Reading a nanobody interface one trial at a time

The starting design is a 125-residue nanobody modelled against Late endosomal/lysosomal adaptor and MAPK and MTOR activator 5 from Pezizales, possibly a single domain of that protein.

Target: MDPSAITRFLDGVMASPSVSGAILINAQDGLCLGATGKAREDDAPQLLVASRKACDQDGVGCVQIRGGKVSLQLGEKVLVGVFKDV

Starting design: QVQLVESGGGSVQAGGSLRLSCAASGSTLEDRAVGWFRQAPGKEREGVAALVGGIGLTYYANSVKGRFTVSLDNAKNTVYLQMNSLKPEDTALYYCAAMPGFGFGGRRPELYAYWGQGTQVTVSA

Co-folded model of the target and the binder:
């Protein structure tokens, strides 16, 4: 995966209102591919595990970690987490 | 400001294969969510597959998993839908769509701003 593509995607997500963090995770092994804002690299294992229960058939879910809400999008190879205020 | 043109539709017998193309102009697709949607007569439009090519994010409807593959060719600014093991129930008008900016839309059509005109796929028994 191209590191500059990861940076562009995360920066683009962070530009949206109410977004306080973003993280990309390898859905197969749980490796953090990038994290920014309130997201931490060590959030990746917990978010991958949670996504398997919280995400619907379209790969969409929402969980709470560390007192915040994280919107999830689970794909075949990549999990996206978006941290939102409130 | 993004124009999308689908091609590659046609008629095929069950079990056959087709590859749909969605060529974009006006902006690059690499960092956008691009989705494939379909609508059969008398049915609601449904999401088939989606991709954010730069990060490798893909989604598939359960009815097409293992048979359809979405991919991006950055050099041609074109998204493909490879459709294998086609069934009569895959018969529909197929659309590609793109989000207006960065983000993820999955198979949710309301998040997509740019739509092509569609290409017909007909699968005979």
């Amino acid at each position: 995966m191209d590191p500059s593509a990861i940076t562009r995607f995360l920066d683009g997500v962070m530009a949206s209102p109410s977004v306080s963090g973003a993280i990309l995770i390898n859905a197969q092994d749980g490796l953090c591919l990038g994290a920014t804002g309130k997201a931490r690299e060590d959030d990746a294992p917990q978010l991958l595990v949670a996504s398997r229960k919280a995400c619907d058939q379209d790969g969409v879910g929402c969980v709470q970690i560390r007192g915040g809400k994280v919107s999830l999008q689970l794909g075949e190879k990549v999990l996206v987490g978006v941290f939102k205020d409130v | 400001q993004v124009q999308l043109v689908e091609s590659g539709g046609g008629s095929v017998q069950a079990g056959g294969s087709l590859r749909l193309s969605c060529a974009a102009s006006g902006s690059t697709l690499e960092d956008r969510a691009v989705g494939w949607f379909r609508q059969a007569p008398g049915k609601e439009r449904e999401g088939v597959a989606a991709l954010v090519g730069g990060i490798g994010l893909t989604y598939y409807a359960n009815s097409v998993k293992g048979r359809f593959t979405v991919s991006l060719d950055n050099a041609k600014n074109t998204v493909y839908l490879q459709m294998n093991s086609l069934k009569p129930e895959d018969t529909a008008l197929y659309y590609c769509a793109a989000m207006p900016g960065f983000g993820f839309g999955g198979r949710r059509p309301e998040l997509y701003a740019y739509w092509g005109q569609g290409t017909q796929v007909t699968v005979s028994a």

Residues are numbered sequentially along each chain, not by an antibody scheme. The nanobody's CDR2 and CDR3 loops lie across a largely nonpolar surface formed by a target helix bearing F9 and strands bearing L24, V78, V80 and V82. At the edges, E30 and D31 of CDR1 pair with target R8, and R107 of CDR3 with target D58.

All structures here are computed, and calculation, not experiment, decides whether a change strengthens, weakens or maintains binding. Each trial mutates the reference, the best design so far.

1. The binder's R107, in CDR3, forms a salt bridge with target D58. What happens when R107E reverses its charge? Result: The mutation is disfavored by the calculation, and no reliable pose emerges. Glutamate probably turns attraction to this acidic loop into repulsion.

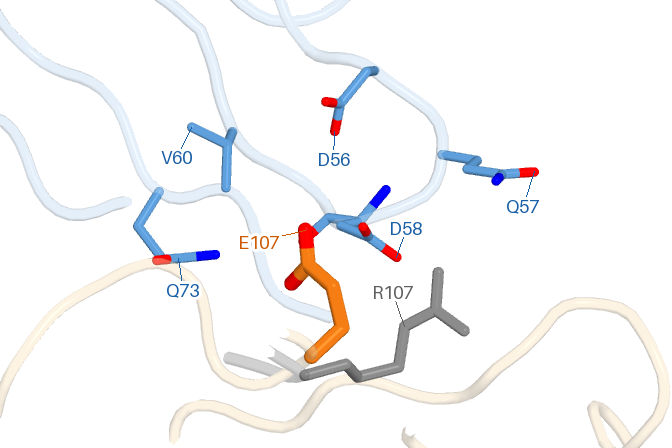
R107E, overlaid on the reference pose near target D56, D58 and V60, with the old side chain gray, the new one orange and target residues blue. The close-ups each come from a single predicted structure, whose polar contacts are dashed; the description keeps to bonds found in a majority of the models.

2. In CDR2, I55 rests against target M1, F9 and L24, and L57 against target Q73, V78 and V80. How does I55V+L57F+R107L fare, reshaping both and removing the charge facing target D58? Result: It is predicted to diminish binding, and its placement is uncertain. Altered packing or the missing salt bridge could be responsible, but the mutations cannot be separated.

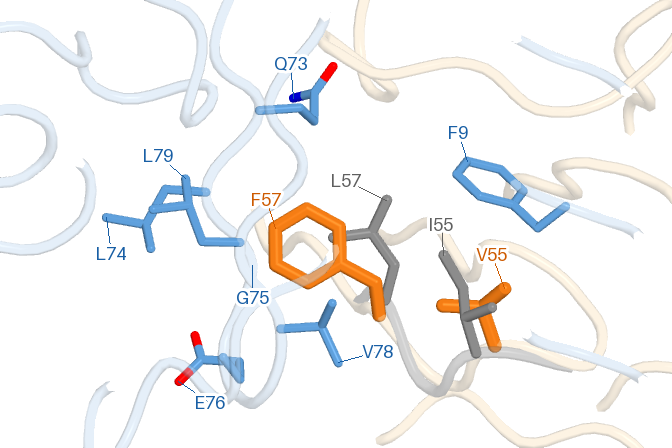
I55V and L57F, overlaid on the reference pose near target F9, Q73 and V78.

3. The binder's R108, in CDR3, only grazes target V60. Does R108I offer that valine a better partner? Result: The calculation disfavors it and finds no dependable pose. So faint an original contact does not explain the loss.

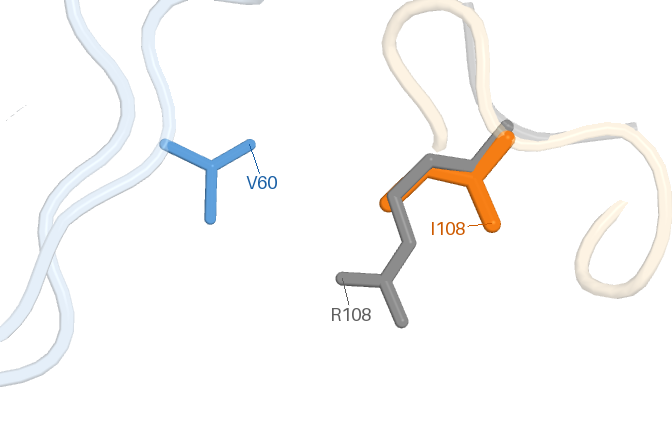
R108I, overlaid on the reference pose beside target V60.

4. What does I55Y do, placing an aromatic ring where the binder's isoleucine meets target M1, F9 and L24? Result: Predicted binding falls, and the complex cannot be modelled with confidence. Tyrosine may be the wrong shape for the space between helix and strand.

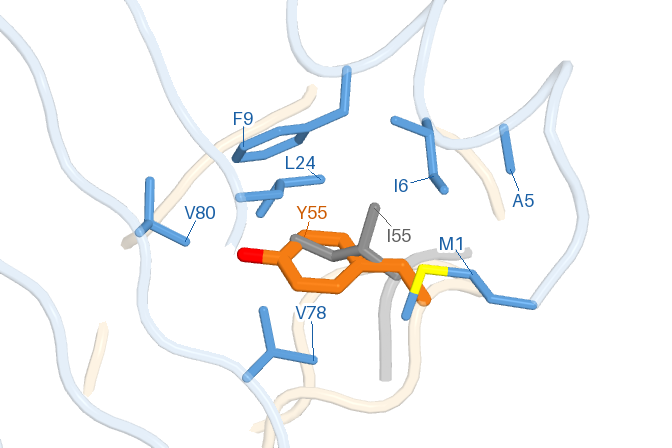
I55Y, overlaid on the reference pose among target M1, I6, F9 and L24.

5. Can R108Q, polar but neutral, replace the CDR3 arginine that skims target V60? Result: It is disfavored by the calculation, again without a trustworthy pose. Since isoleucine and glutamine both fall short, arginine may supply useful charge near the target's acidic loop or support CDR3 itself.

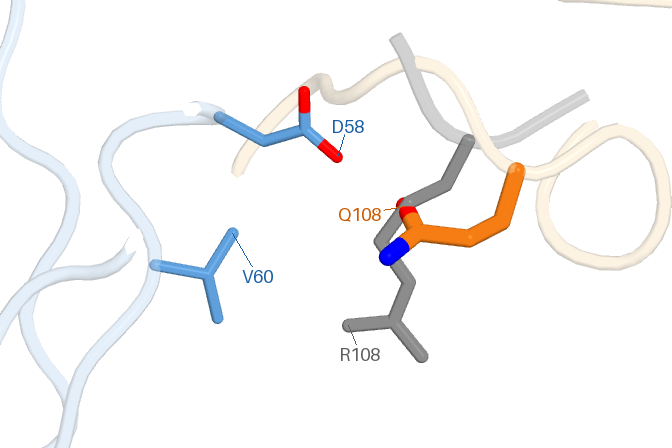
R108Q near target D58 and V60.

6. The binder's G54 brushes target M1 and A5, I55 meets target M1, F9 and L24, and F102 in CDR3 lies on target F9 and G12. What if G54I+I55Y+F102W enlarges them all? Result: The set is predicted to diminish binding and yields no convincing pose. I55Y is already disfavored alone, so little can be concluded about its companions.

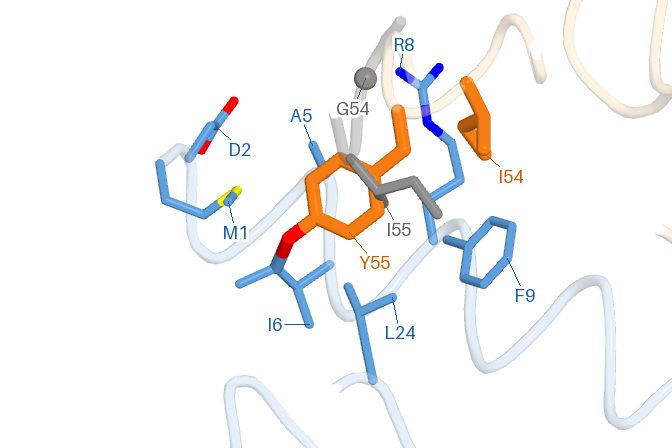
G54I and I55Y near target M1, A5 and F9.

7. In CDR2, V52 touches target F9, L57 covers target Q73, V78 and V80, and Y59 hydrogen-bonds to target Q73. How does the more polar V52S+L57D+Y59K compare? Result: Predicted binding is about unchanged, so the reference stays. The binder's S52 has no lasting contact, but D57 hydrogen-bonds to the backbone of target E76, K77 and V78, and K59 to that of target D58. Binder F104 gains target L74, G75 and V78, while Y60 leaves target E76. New polar bonds may offset lost nonpolar packing.

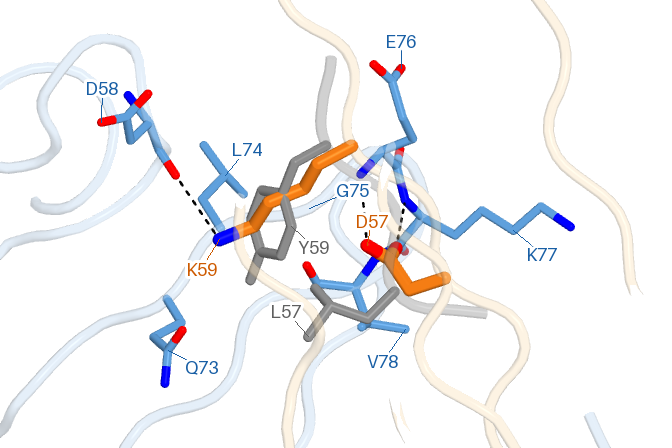
L57D and Y59K near target D58, G75, E76, K77 and V78.

8. Would I55F, an aromatic without tyrosine's hydroxyl, suit the binder's contact with target M1, F9 and L24? Result: The calculation disfavors it, leaving the pose unresolved. The hydroxyl is therefore unlikely to be tyrosine's only problem, and side-chain shape is the likelier issue.

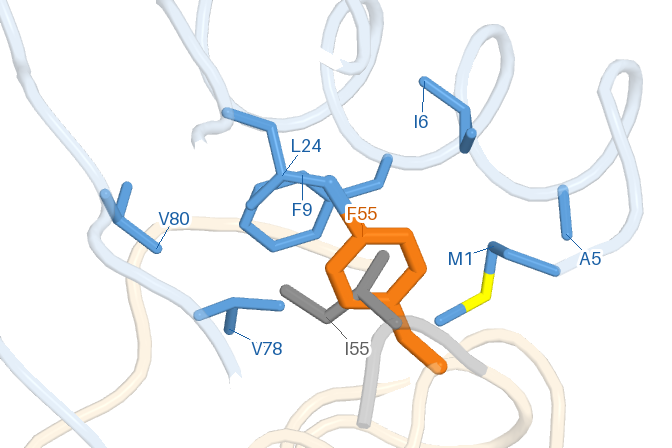
I55F among target M1, I6, F9 and L24.

9. The binder's G105, in CDR3, makes only glancing contact with target Q73. What does G105T bring? Result: It is predicted to boost binding and becomes the reference. The threonine has no persistent target contact, yet binder I55 gains target I6 and framework N62 gains target Q57. The benefit may be indirect, through a less flexible loop.

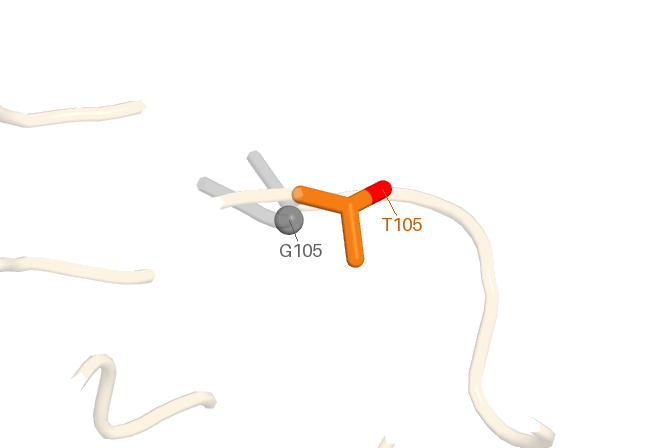
G105T, with no target residue close enough to be drawn.

10. In CDR3, F102 now contacts target R8, F9 and G12, while T105 and G106 have no stable partners. What comes of F102Q+T105M+G106L? Result: The calculation strongly favors it, and all three mutations are carried forward. The binder's Q102 keeps target F9 and G12, while M105 and L106 just reach target Q73. Binder T58 gains hydrogen bonds to target E76, F104 trades target Q73 for S71, and I55 loses target I6. Binder E30 also leaves the like-charged target D2. The interface may settle more comfortably, though no single mutation can take the credit.

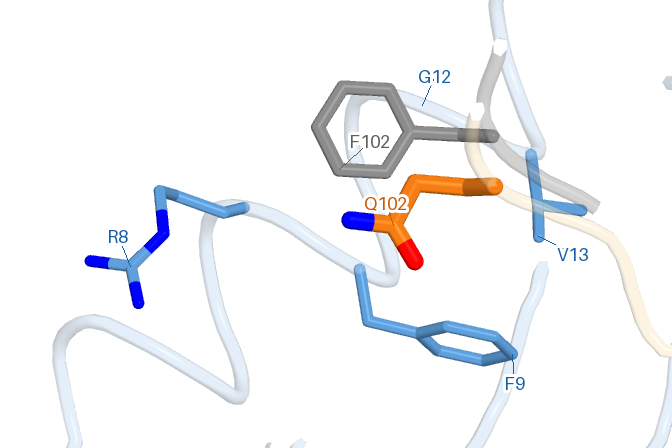
F102Q beside target R8, F9, G12 and V13.

11. The binder's F104, in CDR3, spreads over target S71, V80 and V82. How does the small, polar F104S behave? Result: It is predicted to diminish binding. Of those partners, serine retains only V80. Binder T58 loses a hydrogen bond to target E76, although Y59 gains one to target D58 and I55 regains target I6. The ring probably covers the strand valines in a way serine cannot.

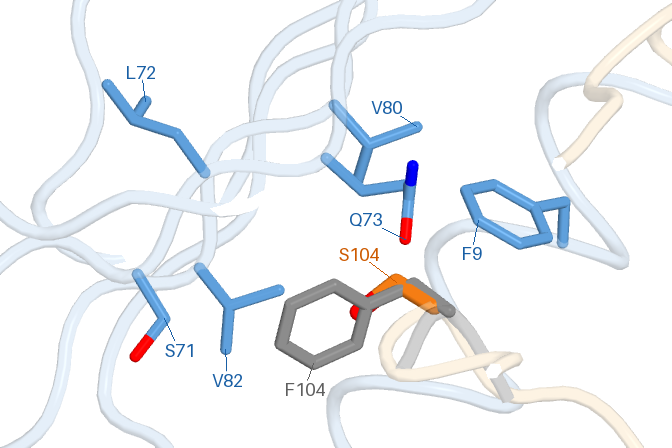
F104S near target S71, V80 and V82.

12. The binder's Q102 sits against F9 and G12 of the target helix. What about the shorter, nonpolar Q102V? Result: It is favored by the calculation and becomes the reference. Valine keeps both contacts and adds target V13, while binder I55 recovers target I6. A compact hydrophobic group likely fits well over the flat patch left by the target's glycine.

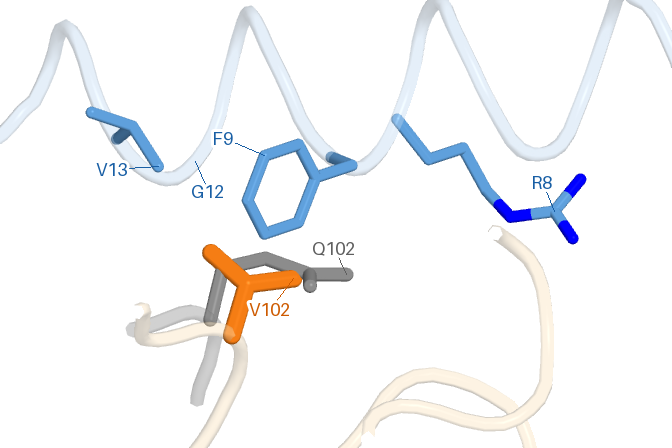
Q102V beside target F9, G12 and V13.

13. With binder V102 in place, how does F104S fare, again removing the ring from target S71, V80 and V82? Result: Predicted binding drops sharply. Serine once more holds only target V80, and binder V102 loses target V13, despite new contacts from binder I55 to target A5 and Y59 to target D58. The ring may also help seat its CDR3 neighbors.

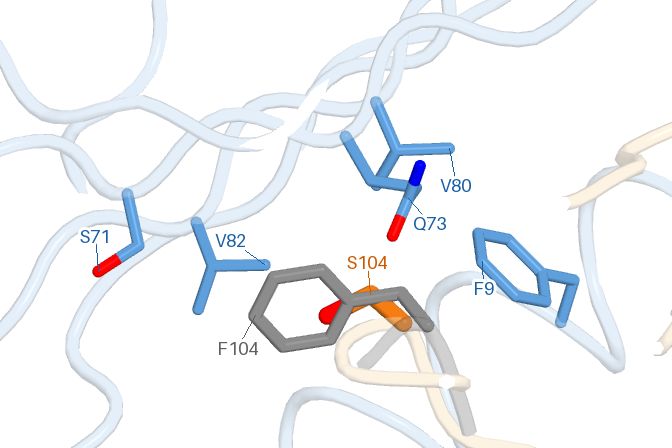
F104S near target F9, S71, V80 and V82.

14. The binder's I55 now nestles among target I6, F9 and L24. Does I55L, which only moves a branch point, make a difference? Result: It is strongly disfavored by the calculation, and no credible pose remains. Together with the aromatic mutations, this suggests that the site needs isoleucine's particular shape, beyond hydrophobicity.

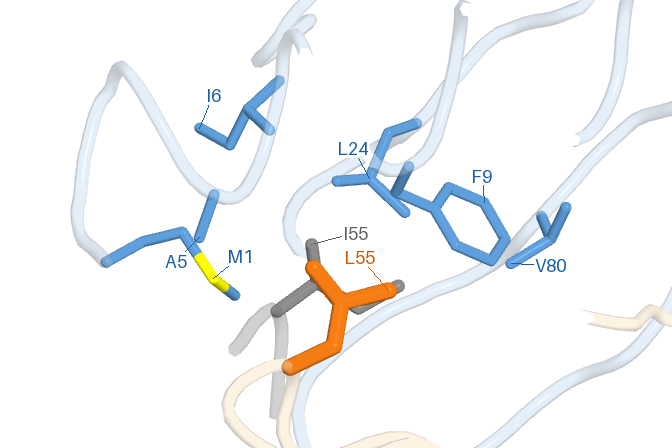
I55L among target I6, F9 and L24.

15. The binder's V52 touches target F9, V102 meets target F9, G12 and V13, and L106 skims target Q73. What does V52S+V102T+L106V do? Result: It is predicted to diminish binding greatly. Binder S52 hardly reaches target F9, T102 loses target V13, and V106 still skims target Q73. Binder I55 lets go of target I6, while T58 and Y60 lose contacts with target E76. Hydroxyls beside the nonpolar helix face are a plausible cause, though no mutation is isolated.

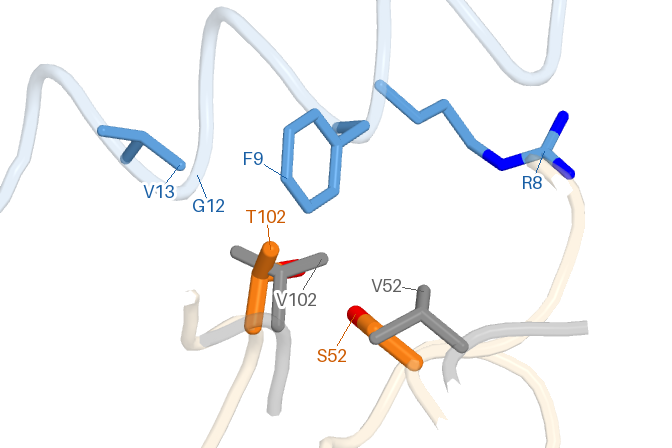
V52S and V102T near target F9, G12 and V13.

16. The binder's G103, in CDR3, lightly touches target F9. What happens when G103L adds a side chain? Result: The calculation disfavors it by a wide margin. Leucine only brushes target Q73 and V82. Binder D31, I55 and L57 lose packing against target R8, I6 and Q73 respectively, although binder E30 gains a salt bridge to target R8 and Y59 a hydrogen bond to target Q57. Glycine may permit a turn or close approach that leucine prevents.

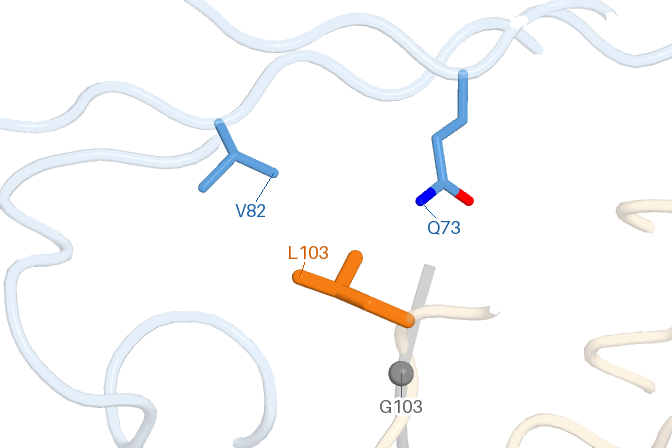
G103L near target Q73 and V82.

The best design overall comes from trial 12 and differs from the start by F102V+G105M+G106L. It is strongly favored over the start by the calculation, and its interface is predicted with confidence.

Final design: QVQLVESGGGSVQAGGSLRLSCAASGSTLEDRAVGWFRQAPGKEREGVAALVGGIGLTYYANSVKGRFTVSLDNAKNTVYLQMNSLKPEDTALYYCAAMPGVGFMLRRPELYAYWGQGTQVTVSA

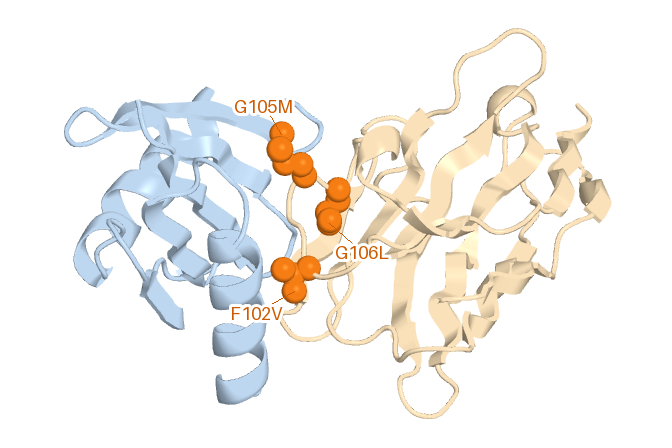
The final complex, with the target pale blue, the binder pale orange and side chains that differ from the start as orange spheres.

For this target, the predictions favor a closely fitted nonpolar core: binder I55 among target I6, F9 and L24, a compact V102 against the helix, and the F104 ring over target V80 and V82. Binder V52 and L57 extend this core, although a polar CDR2 combination is tolerated. The calculation also favors keeping glycine at binder position 103, and the methionine and leucine at 105 and 106, whose contributions are not isolated.

Around the rim, the favored design pairs binder D31 with target R8 and R107 with target D56 and D58, while binder T58 hydrogen-bonds to target E76, and framework N62 and K65 to target Q57. The predictions argue against aromatics or leucine at binder position 55, leucine at 103, serine at 104, an acid at 107, and replacing R108 with isoleucine or glutamine.